Substitutions in an antibody Fv modelled against a Haloarculaceae Rec domain

The target was a Rec domain from Haloarculaceae, with the sequence: MADTIAVLLVDEDTDVLELTQTFLELEDDTISVTTETSARDALDRLESESFDCVVSDYSMPSMSGIEFLQEVRDRVPGLPFFFFTGKDREEVETEAGDIEITGHVRKGTGTERYGELADEIRSAVERS

The starting binder was an antibody Fv, with the sequence: VH: QITLKESGPTLVKPTQTLTLTCTVSGFSLTDYDVHWIRQPPGKALEWLGVIGRRGRKYYNAAFMSRLTITKDNSKNQVVLTMNNMDPVDTATYYCARPYDDRSGFAYWGQGTLVTVSS VL: DIQMTQSPSSLSASVGDRVTITCKASQDIFFLLAWYQQKPGKAPKLLIYDASNRATGVPDRFSGSGYGTDFTFTISSLQPEDIATYFCQQSFLNSYTFGQGTKLEIK

Folding the sequences together gives this model.
């Protein structure tokens, strides 16, 4: 019986959400993606549904990625949380300070970025 | 001042193995994918494969049985190996790098013409 | 394999003309399409990425549009230096397929 990895994917760009969901689920058929266009809606969903991992854009207008990460940590301590963003890792880590980020995958060309993301998700879920 | 440069033999005999090296400068191979693309004279570009920043490899299905891409991050080198060369493999071979986190190859080497002939 | 069909294969136009080139993908590639200019003996030069965005330093006369399977590249006012071959290229699912090219000449 295959274990499904439930991923909550947050990005305000609906085209990016559709593309990212499509590629992640193609890369690993055990990954099931739920999408949200706002951090607020994503937090509401976390309170009503169980997820194995959160993947979030960094630059969101109403709630920054760092604010969203903190809100997720307050609700579900230890839940794997990844940024999938154009910002490099050093920039994100500098702004995050002491807040623990499970991982960071920088967006790139083609489907390589989604393979990297899927690998990171699997590794983090297996460790928790 | 991002540069890529292809080097290796310009003449190869049929059945031999081609080895080309792409030497990069101005960026780290741990940050960007590097692709190999070729162009037969007067024909369309053909994508051969990619080695990702974390070492993942993807190959064009038409070539995957004879194609290997490797890299050495510390030497800034990406190596293409292509077995069992044939005259139809005569082409200009390029290495190229993506434009940041977007589609498209923004940076190309100058290319090297490889002729496969007896 | 995703095939890219480019039209026309060759085109002749006058300086100042509007030029349009199309590419069709054999399946949905979303916005994952680029356009290149290539002059004889040179490597391709990226003009448009993600279907519609100009690469750095590319003049405003070059533009792209499209989503899914049908894509259009336009030169709004042809200049003498625009003599080249133009290619589209998709980057969906570890596949990177180029169109066969459109050779552009000036009358």

The site comprised a helical stretch from Asp15 to Glu27, a strand and loop from Val105 to Gly110, and a second helical stretch from Thr111 to Glu120. Binder residues are prefixed HC (heavy chain) or LC (light chain), and unprefixed residues belong to the target. Numbering is sequential along each chain and follows no antibody scheme. All structures were modelled, and every statement about binding is a prediction drawn from them, not a measurement. Each mutant was made from, and compared with, the best design so far, termed the working design. Initially this was the starting Fv, which could not be placed reliably on the target.

1. Predicted affinity was reduced after LC F92D, in CDR-L3. A small acidic side chain replaced an aromatic ring, which may have been unfavourable near a site rich in carboxylates. Neither design had a dependable pose, however, so no contact could account for the result.

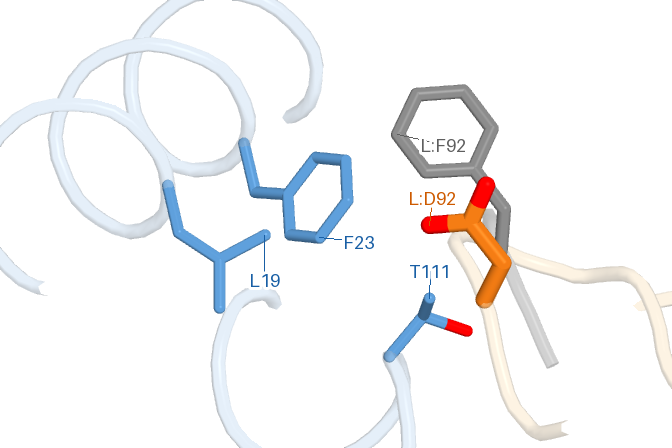
LC F92D is shown with target Leu19, Phe23 and Thr111, with the old side chain in gray, the new one in orange and target residues in blue. Throughout, dashed lines are the polar contacts of just the one model drawn; only those that persist from model to model count as bonds in the text.

2. HC R53Y, in CDR-H2, left modelled binding about as it was. The mutant could be placed on the target, with the tyrosine against Arg113 and Glu116. Exchanging a positive charge for a ring nevertheless brought no clear advantage, and the substitution was not kept.

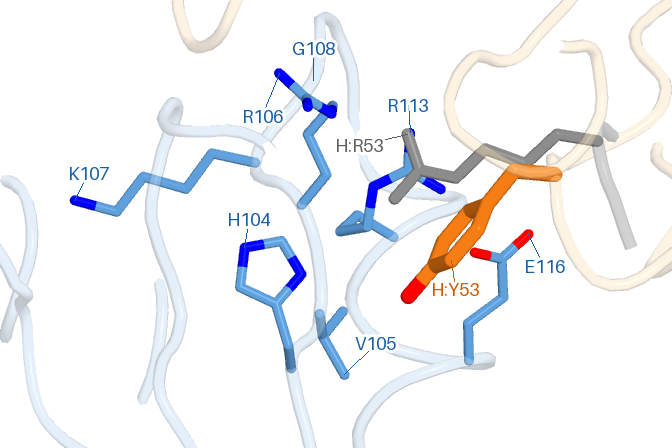
HC R53Y is shown with target residues including Arg106, Arg113 and Glu116.

3. With LC F31R, in CDR-L1, binding was predicted to be compromised. Arginine might have been expected to complement an acidic site, but the loss of the ring may have mattered more. The pose remained uncertain and offered no test of this reading.

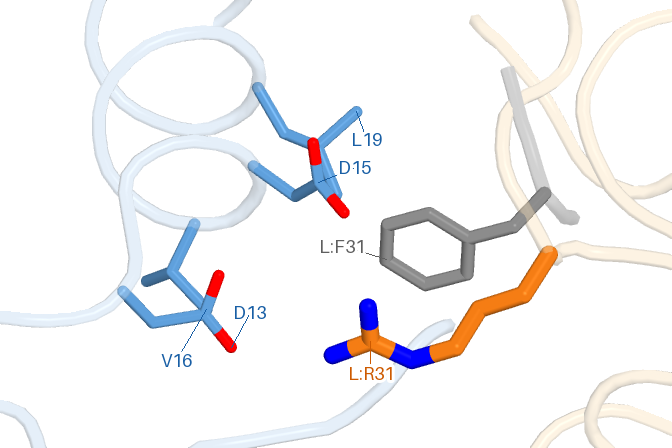
LC F31R is shown with target Asp13, Asp15, Val16 and Leu19.

4. The HC R54Y/LC F30L mutant was predicted to keep roughly the affinity of the working design. It exchanged a charge for a ring in CDR-H2 and a ring for an aliphatic side chain in CDR-L1. No reliable pose emerged, the two effects could not be separated, and neither substitution was retained.

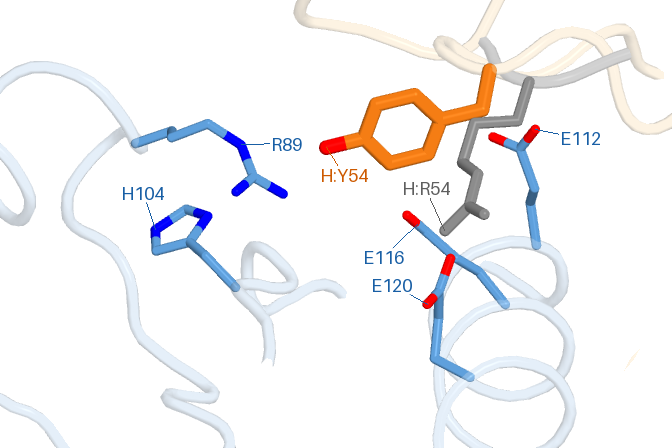
HC R54Y is shown with target residues including Glu112, Glu116 and Glu120.

5. The computed effect of LC F92M on binding was about neutral. The methionine lay against Leu19 and Phe23, a hydrophobic patch on the first helix. Since aspartate had fared worse here, the position appeared to prefer a nonpolar side chain without requiring a ring. The starting Fv remained the working design.

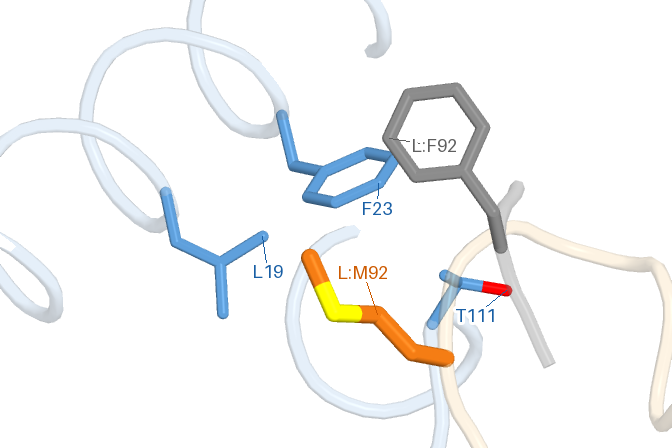
LC F92M is shown with target Leu19, Phe23 and Thr111.

6. When the binder carried HC R53Y/LC F31E, its predicted affinity fell. No contacts could be assigned with confidence. Because HC R53Y alone had been neutral, the glutamate was the likelier cause, suggesting that neither charge was a good replacement for LC Phe31.

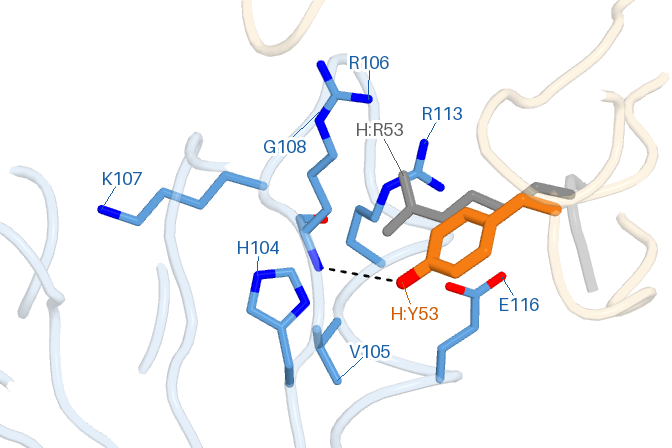
HC R53Y is shown with the target segment His104 to Gly108, together with Arg113 and Glu116.

7. Predicted affinity improved after LC L93P, in CDR-L3. The previously uncertain complex took on a defined pose, with the proline resting on Phe23 and Thr111 and thus touching both helices. Proline restricts the backbone and offers a compact nonpolar surface, and either property may have helped. This mutant became the working design.

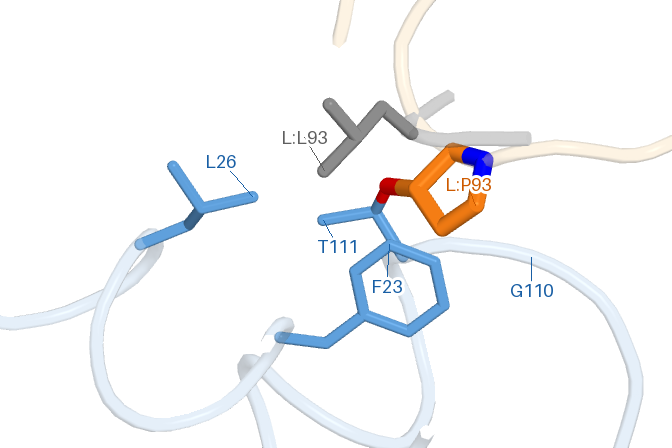
LC L93P is shown with target Phe23, Leu26, Gly110 and Thr111.

8. HC D101G/R102Y, in CDR-H3, greatly strengthened modelled binding. Previously, HC Asp101 had only grazed Gly86 and the segment from Arg106 to Thr109, while HC Arg102 made a backbone hydrogen bond to Thr109. Afterwards, HC Gly101 formed backbone-to-backbone hydrogen bonds with Gly108 and Gly110, and HC Tyr102 lay against Leu19 and Gly108. LC Phe30, LC Phe31 and LC Leu32 gained contacts with Thr22, Asp15 and Leu19, respectively. HC Tyr58 left Glu27 and Glu112, and a close approach of like charges between HC Asp33 and Glu112 disappeared. Glycine plausibly let the two backbones meet while tyrosine covered nonpolar surface, but the gain could be credited only to the pair. Both were carried forward.

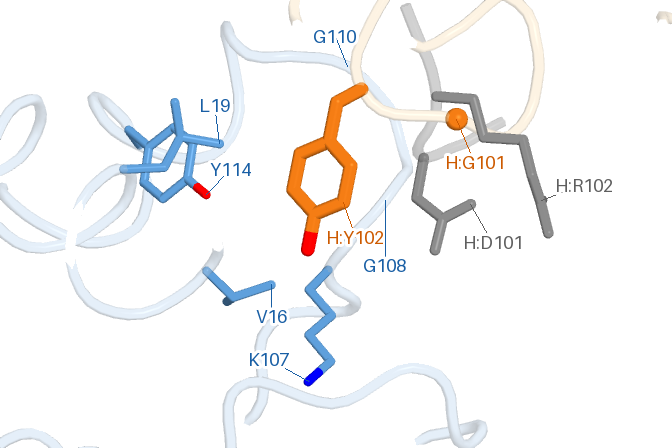
HC D101G/R102Y is shown, with the old binder laid onto the new pose, near target residues including Leu19, Gly108 and Gly110.

9. With HC D33G, in CDR-H1, binding was expected to suffer. The aspartate had lain against Glu112 and formed a salt bridge with Arg113, whereas glycine scarcely reached Glu112. HC Asp31 and HC Tyr32 found new hydrogen bonds, but LC Asn94 and LC Tyr96 lost theirs to Glu112, and LC Pro93 left Thr111. The salt bridge may therefore have helped to seat both chains.

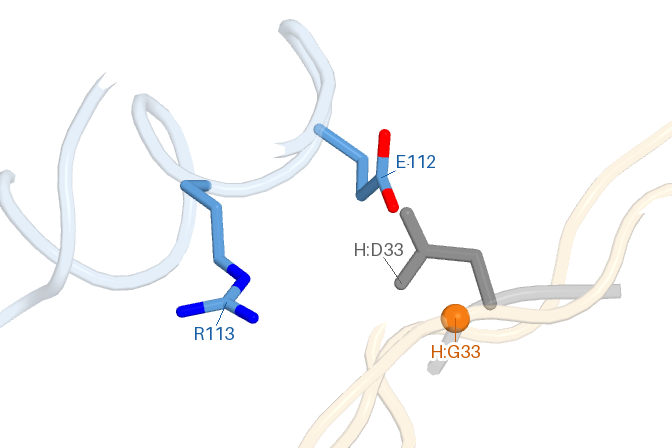
HC D33G is shown with target Glu112 and Arg113.

10. The HC Y102N mutant was predicted to lose affinity. Where tyrosine had covered Leu19 and Gly108, asparagine only brushed Gly108, Gly110, Thr111 and Tyr114. The smaller polar side chain apparently could not replace the ring, even though LC Phe92 gained contact with Leu26.

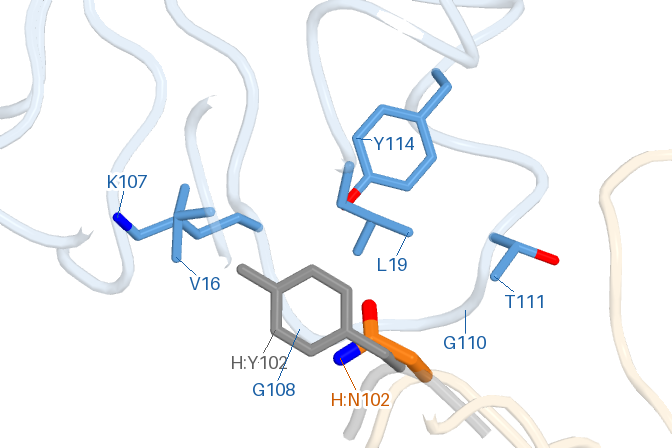
HC Y102N is shown with target residues including Leu19, Gly108 and Tyr114.

11. The computed effect of HC Y102I was strongly negative. Isoleucine rested on Thr111 instead of Leu19 and Gly108. Backbone hydrogen bonds from HC Gly101 to Gly108 and from LC Asn94 to Glu112 were lost, and HC Asp33 approached the like charge of Glu112. New heavy-chain contacts with Thr109 did not compensate. Together with the asparagine result, this suggested that the position needed the reach and flat shape of a ring, and that hydrophobicity alone was insufficient.

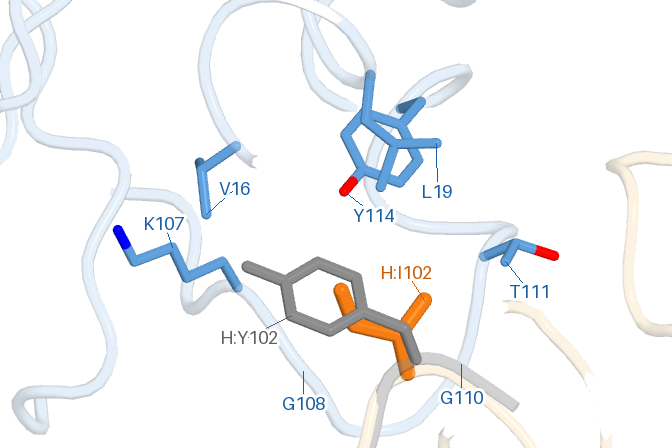
HC Y102I is shown with target residues including Leu19, Gly108 and Thr111.

12. When the binder carried HC R54H/LC F30N, its predicted affinity fell sharply. Histidine stayed against Glu116 and hydrogen-bonded to it, but lacked the arginine's salt bridge with Glu120. LC Phe30 had covered Glu18, Leu19 and Thr22, whereas asparagine made only glancing contact with that helix. HC Gly101 also lost its bonds to Gly108 and Gly110. The lost charge pair, the lost ring or both could have been responsible.

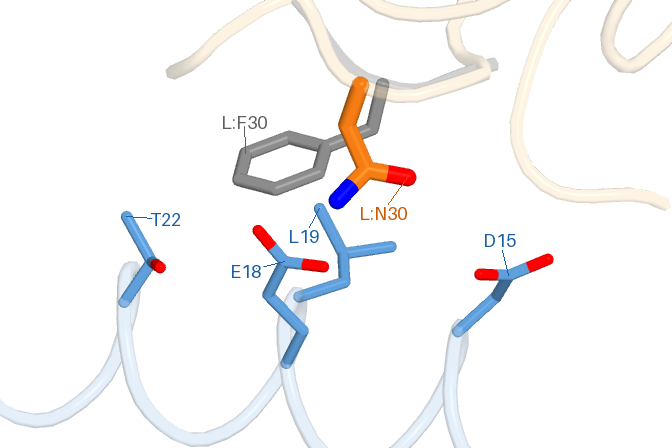
LC F30N is shown with target Asp15, Glu18, Leu19 and Thr22.

13. Predicted affinity was greatly reduced after HC P98D, in CDR-H3. Neither residue touched the target consistently, so direct contacts did not explain the result. Elsewhere, LC Ser91 and LC Asn94 lost backbone hydrogen bonds to Thr111 and Glu112, respectively, and LC Pro93 left Thr111. The proline may have maintained a useful loop shape, or the added charge may have been poorly accommodated.

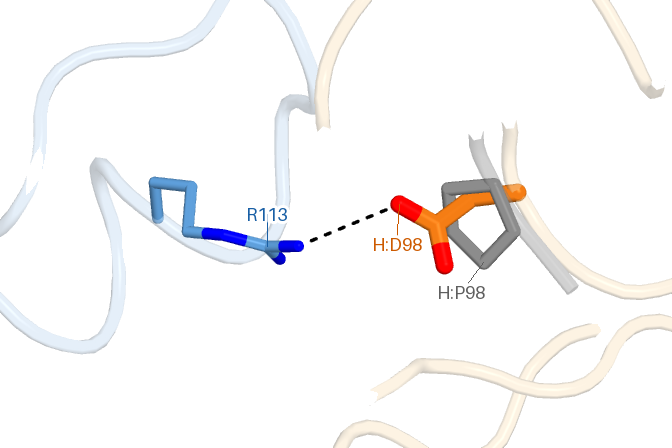
HC P98D is shown with target Arg113.

14. LC P93Y left modelled binding essentially unchanged. Tyrosine preserved the contacts with Phe23 and Thr111, reached Leu26 and hydrogen-bonded to Glu27. However, HC Gly101 lost its bonds to Gly108 and Gly110, and HC Val50 left Glu112. Local gains seemed to be offset by losses elsewhere, and the proline was retained.

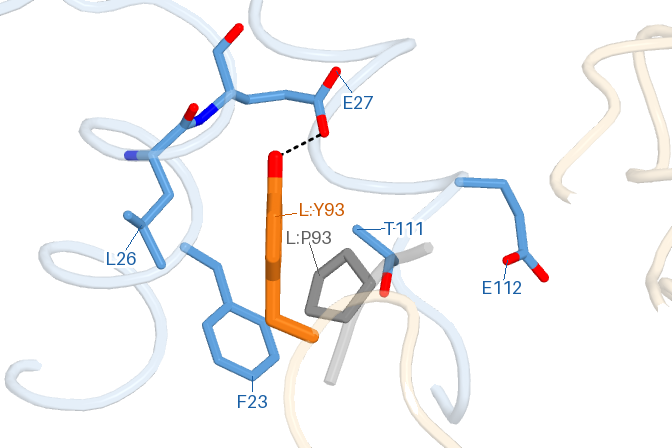
LC P93Y is shown with target Phe23, Leu26, Glu27, Thr111 and Glu112.

15. With LC N94H, in CDR-L3, binding was predicted to improve. Asparagine had contributed a backbone hydrogen bond to Glu112. Histidine kept that bond, lay against Glu27 and added hydrogen bonds to both Glu27 and Glu112. Its imidazole ring probably suited the position because it could link carboxylates from the two helices. The substitution entered the working design.

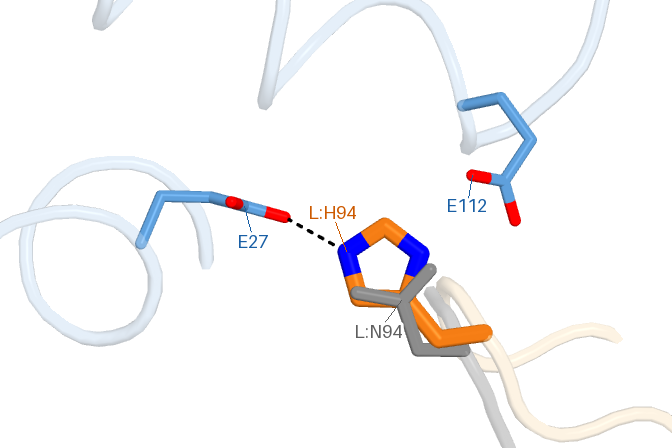
LC N94H is shown with target Glu27 and Glu112.

16. The LC L32F mutant, altered in CDR-L1, was predicted to lose much of its affinity. Phenylalanine touched Leu19, Phe23 and Thr111 just as leucine had, so its own contacts did not explain the loss. HC Val50 left Glu112, and HC Gly101 lost a backbone bond to Thr109 present in the working design. The larger ring may have disturbed a closely fitted interface, and leucine was kept.

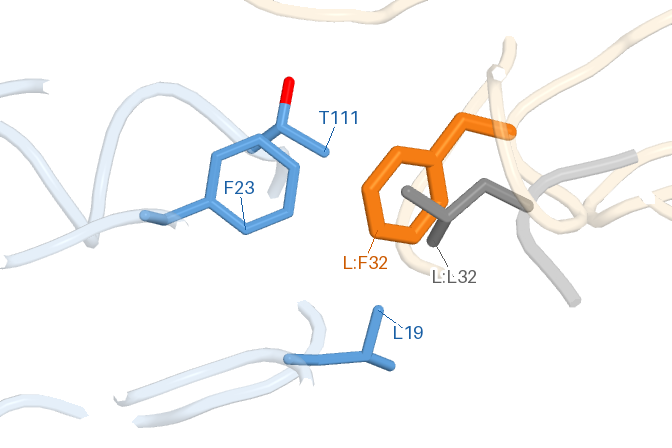
LC L32F is shown with target Leu19, Phe23 and Thr111.

The best design overall was mutant 15, which combined HC D101G/R102Y with LC L93P/N94H. Its interface was modelled with confidence, and its predicted binding was far better than that of the starting Fv. Its sequence was: VH: QITLKESGPTLVKPTQTLTLTCTVSGFSLTDYDVHWIRQPPGKALEWLGVIGRRGRKYYNAAFMSRLTITKDNSKNQVVLTMNNMDPVDTATYYCARPYDGYSGFAYWGQGTLVTVSS VL: DIQMTQSPSSLSASVGDRVTITCKASQDIFFLLAWYQQKPGKAPKLLIYDASNRATGVPDRFSGSGYGTDFTFTISSLQPEDIATYFCQQSFPHSYTFGQGTKLEIK

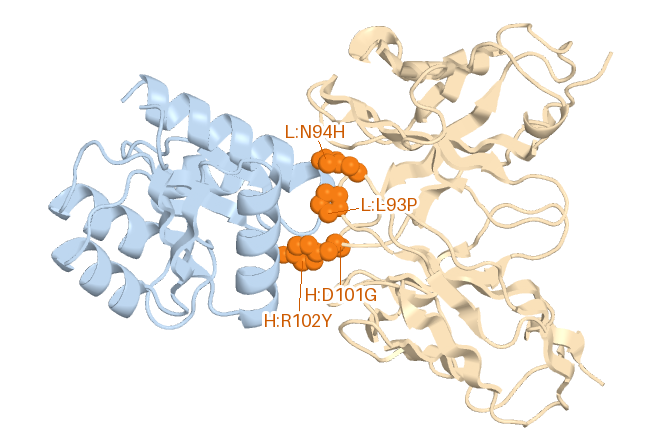
The final complex is shown with the target in pale blue, the binder in pale orange and the side chains that differ from the start as orange spheres.

Taken together, the predictions favoured nonpolar coverage of the helix bearing Leu19 and Phe23. This came from rings at HC 102, LC 30 and LC 31, leucine at LC 32, a nonpolar residue at LC 92, and proline or, about equally, tyrosine at LC 93. At the Gly108 to Gly110 loop they favoured backbone pairing, provided by HC Gly101 alongside HC Tyr102. Around Glu27, Thr111 and Glu112 they favoured hydrogen-bonding partners, notably LC His94, supported by LC Ser91 and LC Tyr96. Along the second helix, the preferred design paired opposite charges: HC Asp33 with Arg113, and HC Arg53, HC Arg54 and HC Arg56 with Glu116, Glu120 and Asp119, respectively. Not every pair was shown to be necessary, since mutants with tyrosine at HC 53 or HC 54 had been neutral in the starting Fv.

The predictions disfavoured a charge at LC 31, aspartate at LC 92 or HC 98, glycine at HC 33, asparagine or isoleucine at HC 102, the bulkier phenylalanine at LC 32, and the combination HC R54H/LC F30N. They also suggested that added contacts at one position were of little benefit when they came at the expense of backbone hydrogen bonds elsewhere.